# Side-chain swaps in a minibinder against a Dyella response regulator

The target is a response regulator from Dyella, or possibly one domain of it.

Target sequence: MNRADVHALNIMAVPSIPLSCALVLEDDLPVAADLCDAIESEGLLTLLVSVNDSSGAVSLIRQDHLLAVAVVDISHPRSTTYAMMDLLRAEGVPTVCVSTDPSISLSGPYASLPLFTKPLDFCGLQRIMRDIAVKRGHEAALGGARSCG

Starting binder sequence: SEIEEILQSLIISFIEYYRKIRQKLRKARHDHSREEREELAEALKSATAFLFILLRAARFIYARLSQ

Computed backbone of the complex, before any changes:
């Protein structure tokens, strides 16, 4: 561990806000790794969970103030996929969708969610992540960075 | 303070380990057998679970220190 690594942790964690995290629900692991790298380049730590590991995803989503955003693959949606999206909405976690199907459209409570089709345009995704990371940093600076205890 | 430093060091080290697994997984498409890719995927799942435990511990300690 070098000095830059220690400095990065001091920026992210203590005593203001431990970490701003992004949940990534994507089963295509090379794509998931690319997503995680793109998101982390904008200052969020990614937590990659299989779409099929519903108990793991639920635990993360229910952890208060842990997730700044979620990225959900809806290419082959299952009942668990929609259950996770319902839970994300209920917990107030901003959600971004990705899909292999260019004809897919979101409806109902999800109609306004950003949707990126594969092969992914990381520029647009990274812009969203940057905006979220900046907003979380600004809120931390106003409240958490000055920790009144 | 020593506990905070130890926890910070563990979190930094584990984040680097987690990122290295992801890098290997991204590159494994062309260079690894199916079995090797499955092992990396399981390693990634385990690393994510452990990272979550570390993050929860850090948040718990932070909350107590802020009281």
């Amino acid at each position: 561990m070098n000095r830059a690594d220690v400095h990065a942790l001091n920026i992210m964690a203590v005593p203001s806000i431990p970490l701003s995290c992004a949940l990534v629900l994507e089963d295509d692991l090379p794509v998931a790794a690319d997503l995680c790298d793109a998101i982390e380049s904008e200052g969020l730590l990614t937590l990659l969970v299989s779409v099929n590991d519903s108990s793991g995803a639920v635990s993360l989503i229910r952890q208060d103030h842990l997730l700044a955003v979620a990225v959900v693959d809806i290419s082959h949606p299952r009942s668990t996929t929609y259950a996770m999206m319902d839970l994300l909405r209920a917990e107030g976690v901003p959600t971004v969708c990705v899909s292999t199907d260019p004809s897919i459209s979101l409806s109902g409570p999800y109609a306004s969610l950003p949707l990126f089709t594969k092969p992914l345009d990381f520029c647009g995704l990274q812009r969203i992540m940057r905006d979220i990371a900046v907003k979380r940093g600004h809120e931390a600076a106003l409240g958490g960075a000055r920790s009144c205890g | 303070s020593e506990i905070e430093e130890i926890l910070q060091s563990l979190i930094i080290s584990f984040i680097e380990y987690y990122r290295k697994i992801r890098q290997k997984l991204r590159k494994a498409r062309h260079d690894h057998s199916r079995e090797e890719r499955e092992e990396l995927a399981e390693a990634l799942k385990s690393a994510t679970a452990f990272l979550f435990i570390l993050l929860r511990a850090a948040r718990f300690i932070y909350a107590r220190l802020s009281q």

All structures and binding effects described here were predicted computationally, not measured.

## Trial 1: Y17R/T48A

Binder Y17 had no steady target contact, while binder T48 lay against target L47 and hydrogen-bonded to the backbone of target L48. Y17R/T48A was predicted to make the binder far less potent, and the starting design was kept. The variant could not be placed reliably on the target. Alanine lacks threonine's hydroxyl, a plausible cause, though Y17R may have contributed.

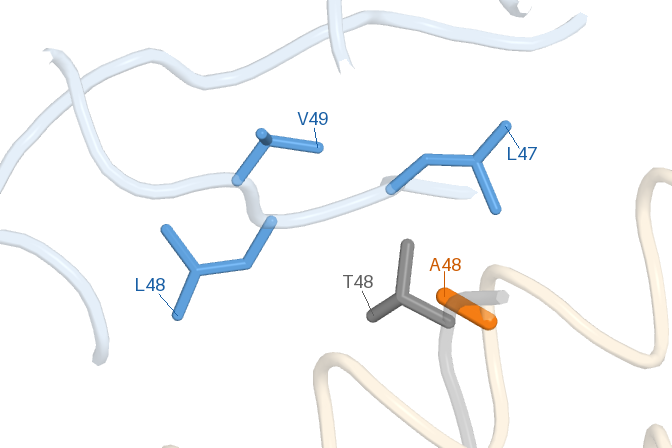
T48A beside target L47, L48 and V49, with the old side chain gray, the new one orange and target residues blue. Throughout, dashed lines are the polar contacts of just the one model drawn; the text follows the consensus of the predictions, so the two can differ.

## Trial 2: R22I/L25I/F52Y

Binder R22 formed salt bridges with target D37 and E40, hydrogen-bonded to T46 and touched C36. Binder L25 met target L29, and binder F52 rested against target S59, L60, Q63 and L66. For R22I/L25I/F52Y, predicted affinity fell steeply. No dependable complex emerged. Isoleucine cannot pair with acidic residues, but the three swaps could not be judged separately.

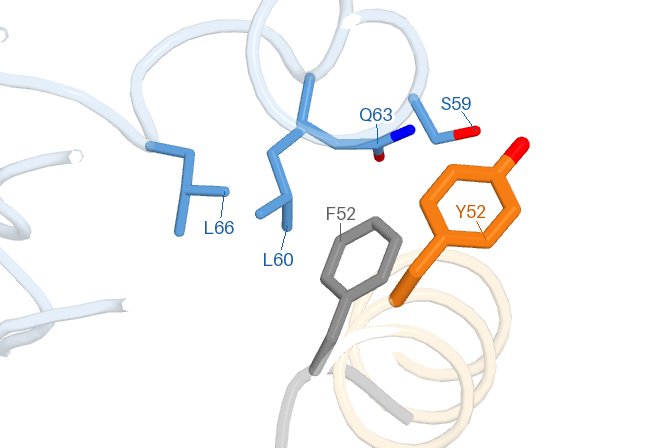
F52Y near target S59, L60, Q63 and L66.

## Trial 3: Y18M/L25V/L55Q

Binder Y18 touched target T46 and hydrogen-bonded to the backbone of T46 and L48. Binder L25 met target L29, and binder L55 lay against target L45 and L47. In the prediction, Y18M/L25V/L55Q outperformed the starting design, becoming the best design so far.

The binder shifted on the target. Its M18 had no steady contact, V25 reached target L29 and P30, and Q55 hydrogen-bonded to the backbone of target L19 while touching C21, L45 and L66. Binder R26 and R56 also gained backbone bonds, though R59 lost one. Glutamine's amide can bond where leucine cannot, which may have helped, but the gain belonged to the three swaps together.

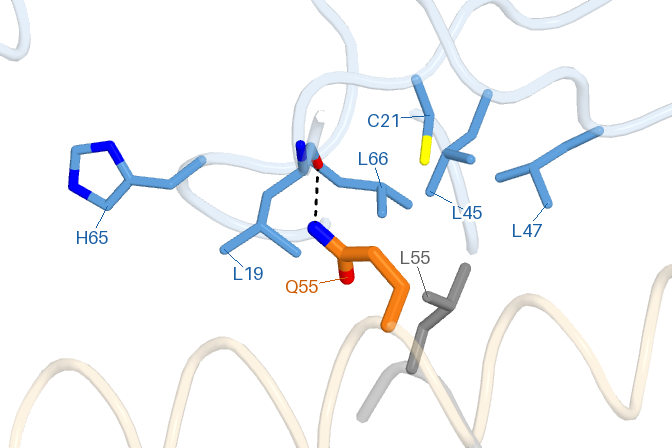
L55Q among target L19, C21, L45, L47, H65 and L66.

## Trial 4: L44K/F52Y

On the binder's second helix, L44 touched target L48, and F52 touched target L60, Q63 and L66. With L44K/F52Y, engagement with the target likely faded sharply, according to the prediction.

Binder K44 formed a salt bridge with target E40 and hydrogen-bonded to T46, while binder Y52 bonded to target D53 and left Q63 and L66. The binder moved, its Q8 and I11 lost target I17, and its R19 lost E40. The new polar contacts apparently came at the expense of a better fit.

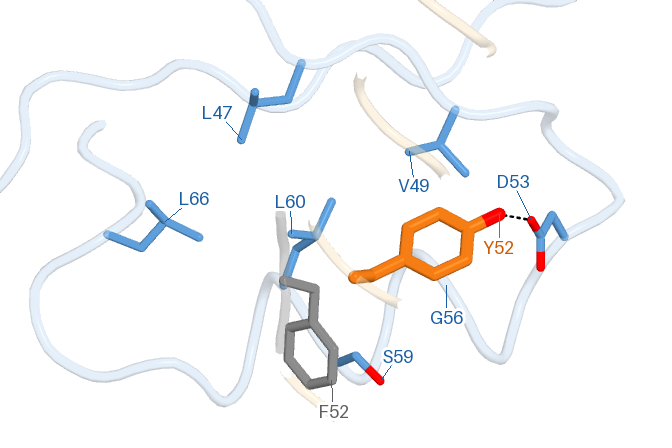
F52Y with nearby target residues, including D53, G56, L60 and L66.

## Trial 5: R26E/T48S/R56K

Binder R26 paired with target D34 and D37 and bonded to the A33 backbone. Binder T48 bonded to the backbone of target L48, and binder R56 to that of target D64 and H65. R26E/T48S/R56K rendered the binder much less potent in the model. Its placement became uncertain. Glutamate facing aspartates should be repelled, although the two conservative swaps may also have hurt.

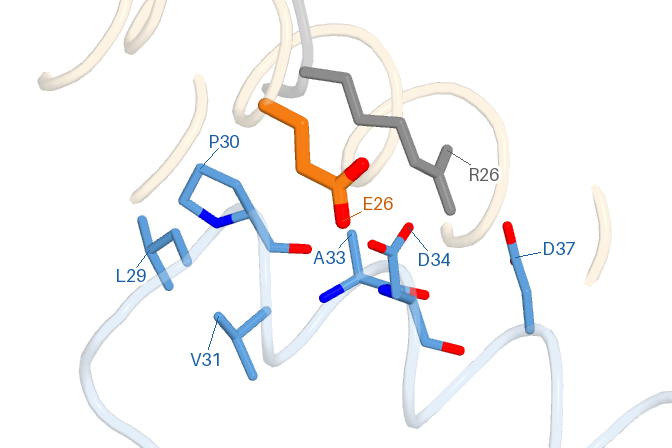
R26E, overlaid on the earlier design's pose, near target A33, D34 and D37.

## Trial 6: T48A

Binder T48 nestled against target L47 and L48, bonding to the latter's backbone. With T48A alone, computed affinity dropped far below that of the best design so far. The model found no convincing binding position. Threonine offers both a hydroxyl for the exposed edge of a target strand and a methyl for the neighboring leucines, and it probably served as an anchor.

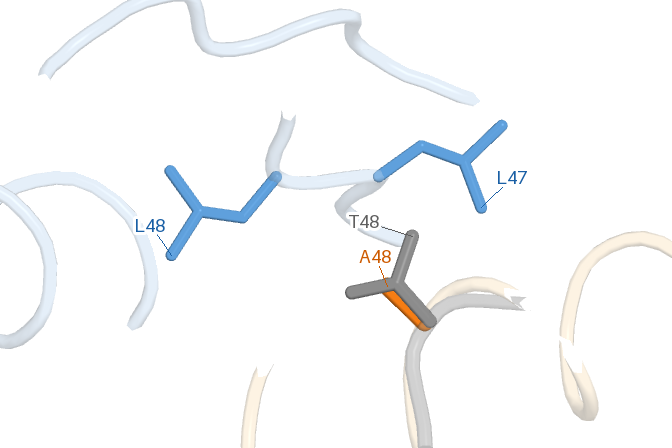
T48A beside target L47 and L48.

## Trial 7: R26K/L44V/Q55Y

Binder R26 paired with target D34 and D37, and binder L44 touched target L48. Binder Q55 bonded to the backbone of target L19, next to C21, L45 and L66. Predicted binding of R26K/L44V/Q55Y badly underperformed the best design so far. The complex was poorly defined. Tyrosine may have been too bulky for glutamine's niche, but its effect was not isolated.

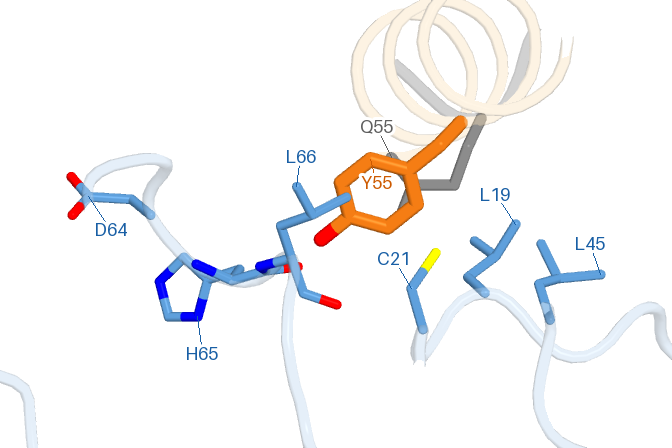
Q55Y, overlaid on the earlier design's pose, near target L19, C21, L45 and L66.

## Trial 8: L51F

Binder L51 only grazed target T46 and L47. With L51F, modelled engagement weakened greatly. No reliable arrangement of the two proteins was found. Light contact need not mean spare room, and the rigid ring may have held the helix away from the target strand.

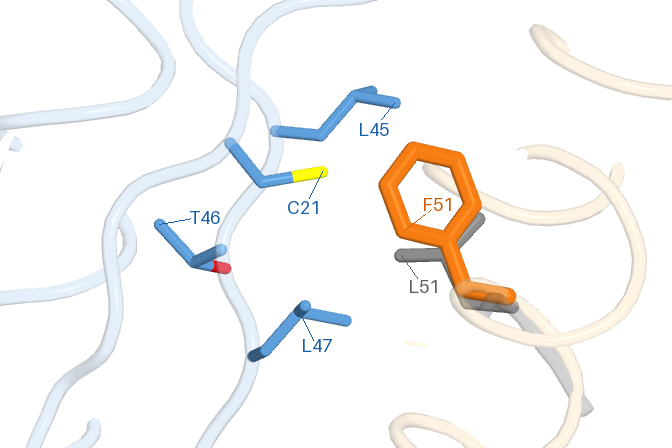
L51F, overlaid on the earlier design's pose, near target C21, L45, T46 and L47.

## Trial 9: R22L/F52E

Binder R22 paired with target D37 and E40 and touched A33 and C36, while binder F52 covered target L60, Q63 and L66. R22L/F52E was predicted to leave the binder far less potent. It could not be positioned with confidence. A hydrophobic side chain now faced acids and an acid faced leucines, and either mismatch could have been responsible.

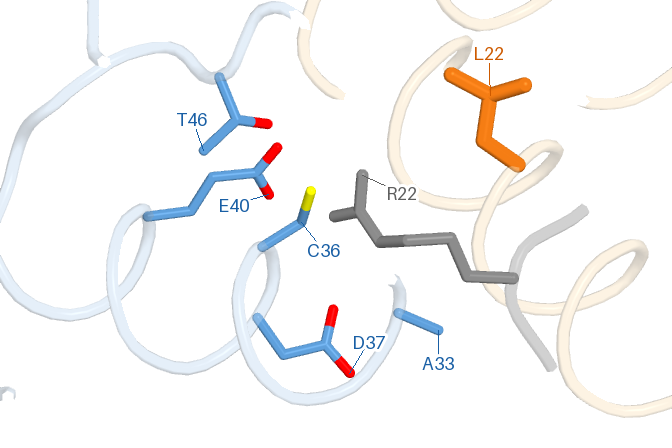
R22L, overlaid on the earlier design's pose, near target A33, C36, D37, E40 and T46.

## Trial 10: R56N

Binder R56 hydrogen-bonded to the backbone of target D64 and H65 and leaned on L66. For R56N, expected affinity fell markedly. The variant had no well-defined place on the target. Asparagine can donate hydrogen bonds, but it probably lacked the reach and the charged, multi-donor tip that suited arginine to this loop.

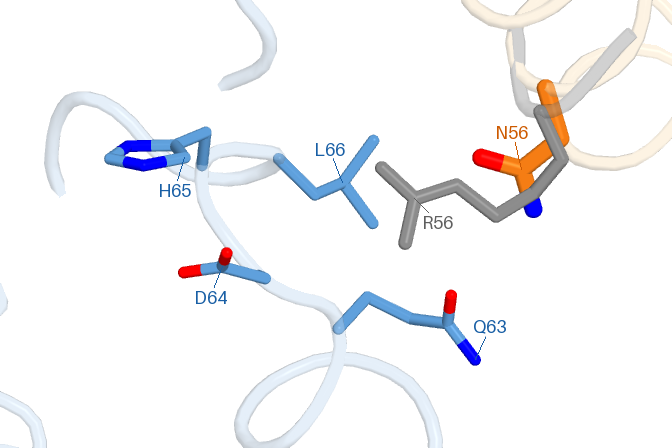
R56N near target Q63, D64, H65 and L66.

## Trial 11: I12R/F52L/R56L

Binder I12 touched target I17, binder F52 covered target L60, Q63 and L66, and binder R56 bonded to the backbone of target D64 and H65. I12R/F52L/R56L trailed the best design so far by a wide margin in predicted binding.

Binder R12 made no steady contact, L52 kept target L60 and L66, and L56 merely brushed target Q63. Binder R59 picked up a bond to the target D64 backbone, apparently without compensating. Losing R56 again was a likely contributor, consistent with trial 10.

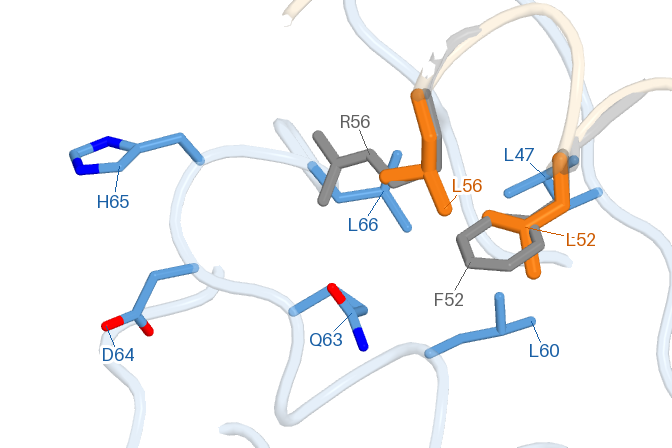
F52L and R56L near target L60, Q63, D64, H65 and L66.

## Trial 12: R29H

Binder R29, on the first helix, rested against target P30. With R29H, engagement was predicted to intensify, and this variant became the best design so far. Histidine kept the P30 contact, while binder I11 lost target I17. A compact ring may sit against proline better than a flexible arginine, but the contacts did not explain the gain.

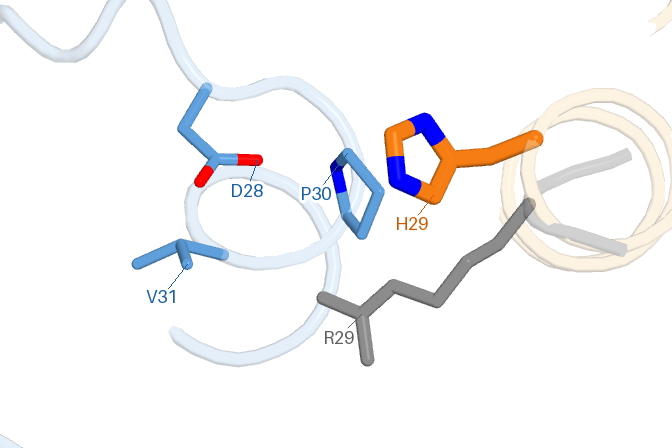
R29H near target D28, P30 and V31.

## Trial 13: L51A/Q55N

Binder L51 now touched target L45 and L47. Binder Q55 bonded to the backbone of target L19 and H65 and touched L19, C21, L45 and L66. L51A/Q55N rendered the binder more potent in the prediction, and both swaps were carried forward.

Binder A51 retained target L45, and binder N55 kept both backbone bonds. On the first helix, I11 gained target P15 and L19, and F14 gained target L45. The two shorter side chains may together have let the helices settle closer, which would also fit the penalty for L51F.

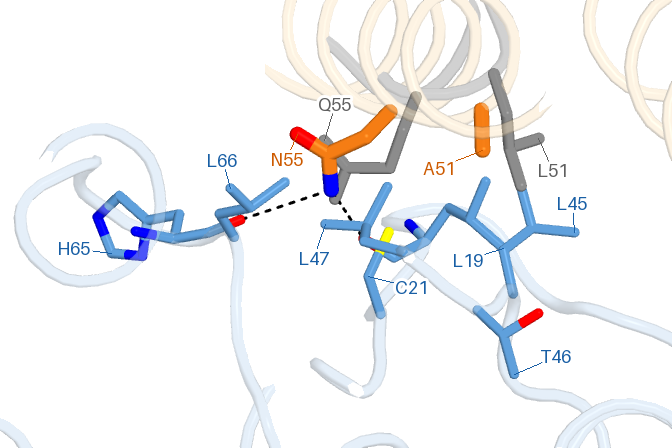
L51A and Q55N among target L19, C21, L45, L47, H65 and L66.

## Trial 14: S1H

S1, at the binder's N-terminus, had no steady target contact. For S1H, computed affinity nevertheless fell far below that of the best design so far. Histidine made no steady contact either, and binder N55 lost its bond to the target H65 backbone. The contacts offered no clear reason why this distant swap should matter so much.

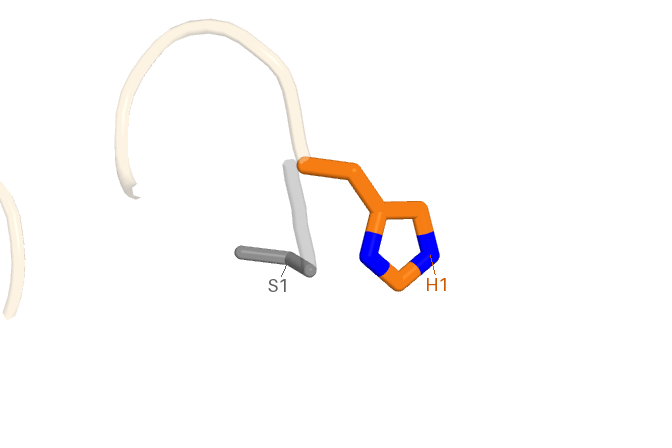
S1H, with no target residue close enough to be drawn.

## Trial 15: A41E/K45M/N55V

Binder A41 skimmed target L29, binder K45 had no steady contact, and binder N55 bonded to the backbone of target L19 and H65. Modelled binding of A41E/K45M/N55V fell well short of the best design so far.

Binder E41 touched target L29, M45 reached target L48, V49 and S50, and V55 met target L19 and C21 without hydrogen bonds. Binder A51 and L54 lost target L45, and binder R56 lost its bond to target D64. The added packing seemingly could not replace what was lost, though no single swap could be blamed.

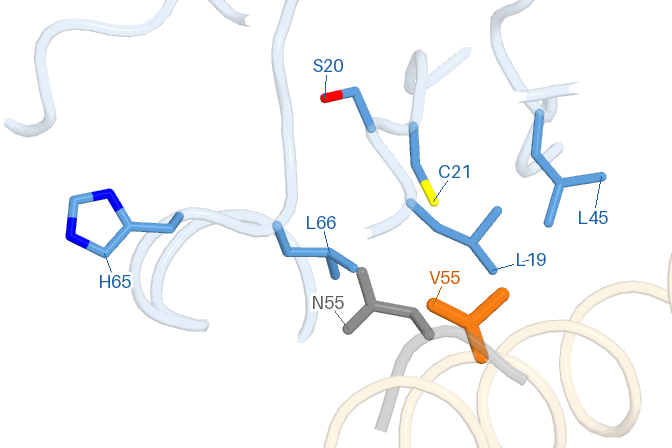
N55V near target L19, C21, H65 and L66.

## Trial 16: S1H/E5D/R26K

Binder S1 and E5 had no steady contacts, while binder R26 paired with target D34 and D37 and bonded to the A33 backbone. With S1H/E5D/R26K, predicted engagement faded substantially. Binder K26 kept the salt bridge to target D34 but lost D37 and the backbone bond. Lysine spans partners less readily than arginine's broad tip, yet S1H alone had already incurred a large penalty, so lysine's share was uncertain.

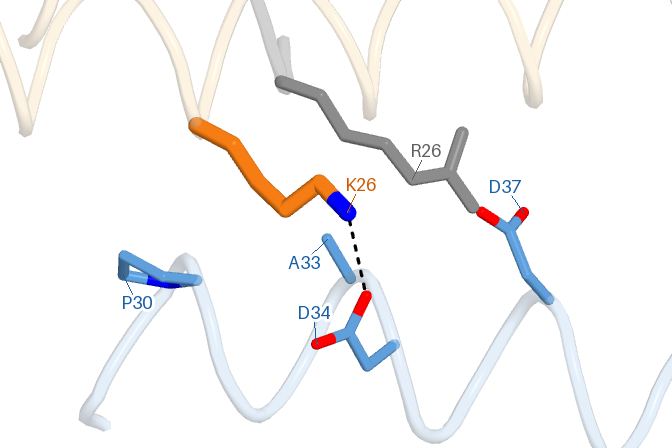
R26K near target P30, A33, D34 and D37.

## Trial 17: A58L

Binder A58 sat against I17 in a target loop. A58L was predicted to make the binder much less potent. Leucine touched target I17 and P18, but the binder shifted. Its Q8 and I11 lost target P15, and its R22 lost the bond to target T46, despite new contacts from binder R19 and R59. The extra bulk probably pushed the binder out of its better position.

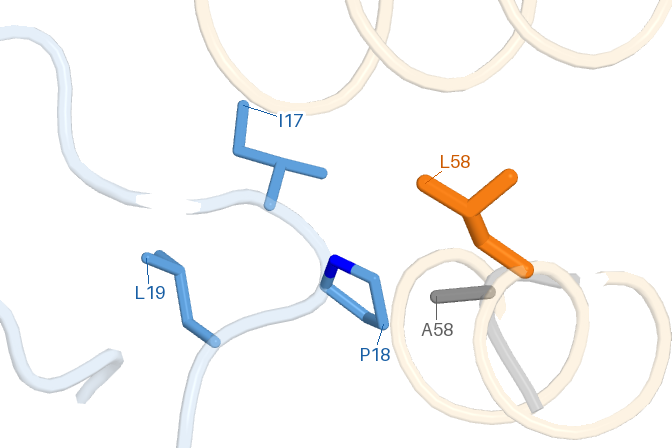
A58L beside target I17, P18 and L19.

## Trial 18: I15A/R56L/R59V

Binder I15 lay against target E40 and L45, binder R56 bonded to the backbone of target D64 and H65, and binder R59 touched target P18 and H65. For I15A/R56L/R59V, predicted affinity dropped heavily. No trustworthy complex was obtained. Losing R56 may have sufficed, leaving the roles of I15 and R59 unresolved.

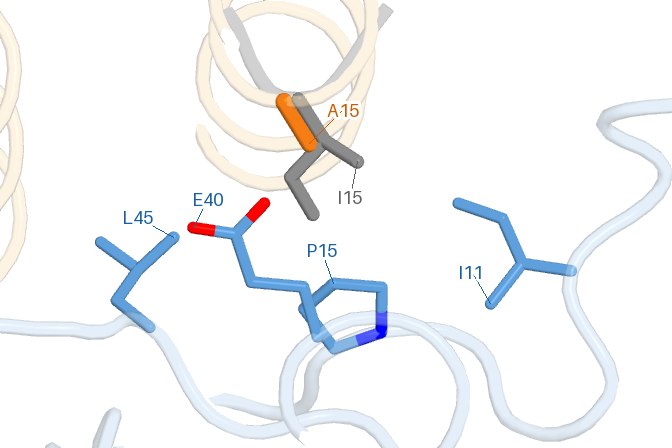
I15A, overlaid on the earlier design's pose, near target I11, P15, E40 and L45.

## The final design

The best design overall came from trial 13 and carried Y18M/L25V/R29H/L51A/L55N relative to the start. It was predicted to bind far better than the starting design, with a confidently modelled interface.

Final binder sequence: SEIEEILQSLIISFIEYMRKIRQKVRKAHHDHSREEREELAEALKSATAFAFILNRAARFIYARLSQ

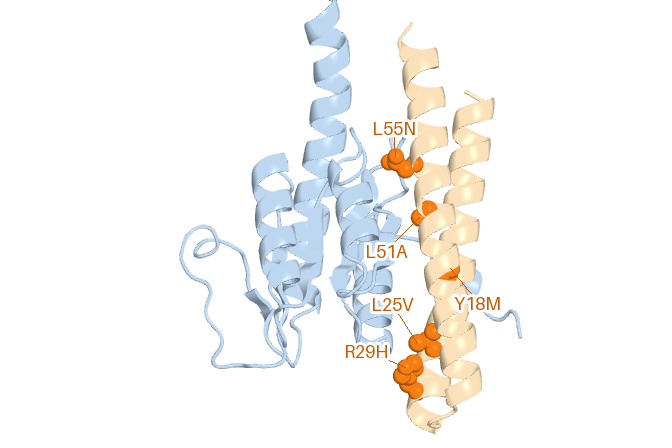
The final complex, with the target pale blue, the binder pale orange and side chains that differ from the start as orange spheres.

## What this target wants from a binder

The predictions favor side chains that hydrogen-bond to exposed target backbone. The clearest cases were binder T48, at the strand around target L48, and binder R56, at the loop holding target D64 and H65, since a lone swap at either was very costly. At binder position 55, an amide reaching the target L19 backbone was favored, though only ever tested alongside other swaps.

The predictions also support arginines at binder positions 22 and 26, facing target D34, D37 and E40, and phenylalanine at 52, over target L60 and L66. That evidence likewise came from combined swaps. Histidine was preferred to arginine at binder position 29, beside target P30. Binder I11, F14, I15 and L54 supplied hydrophobic packing around target L19 and L45.

Small side chains appear to suit binder positions 51 and 58, where added bulk was penalized. The predictions argue against crowding those sites, stripping the anchors of their polar groups, or accepting new contacts that displace the existing fit.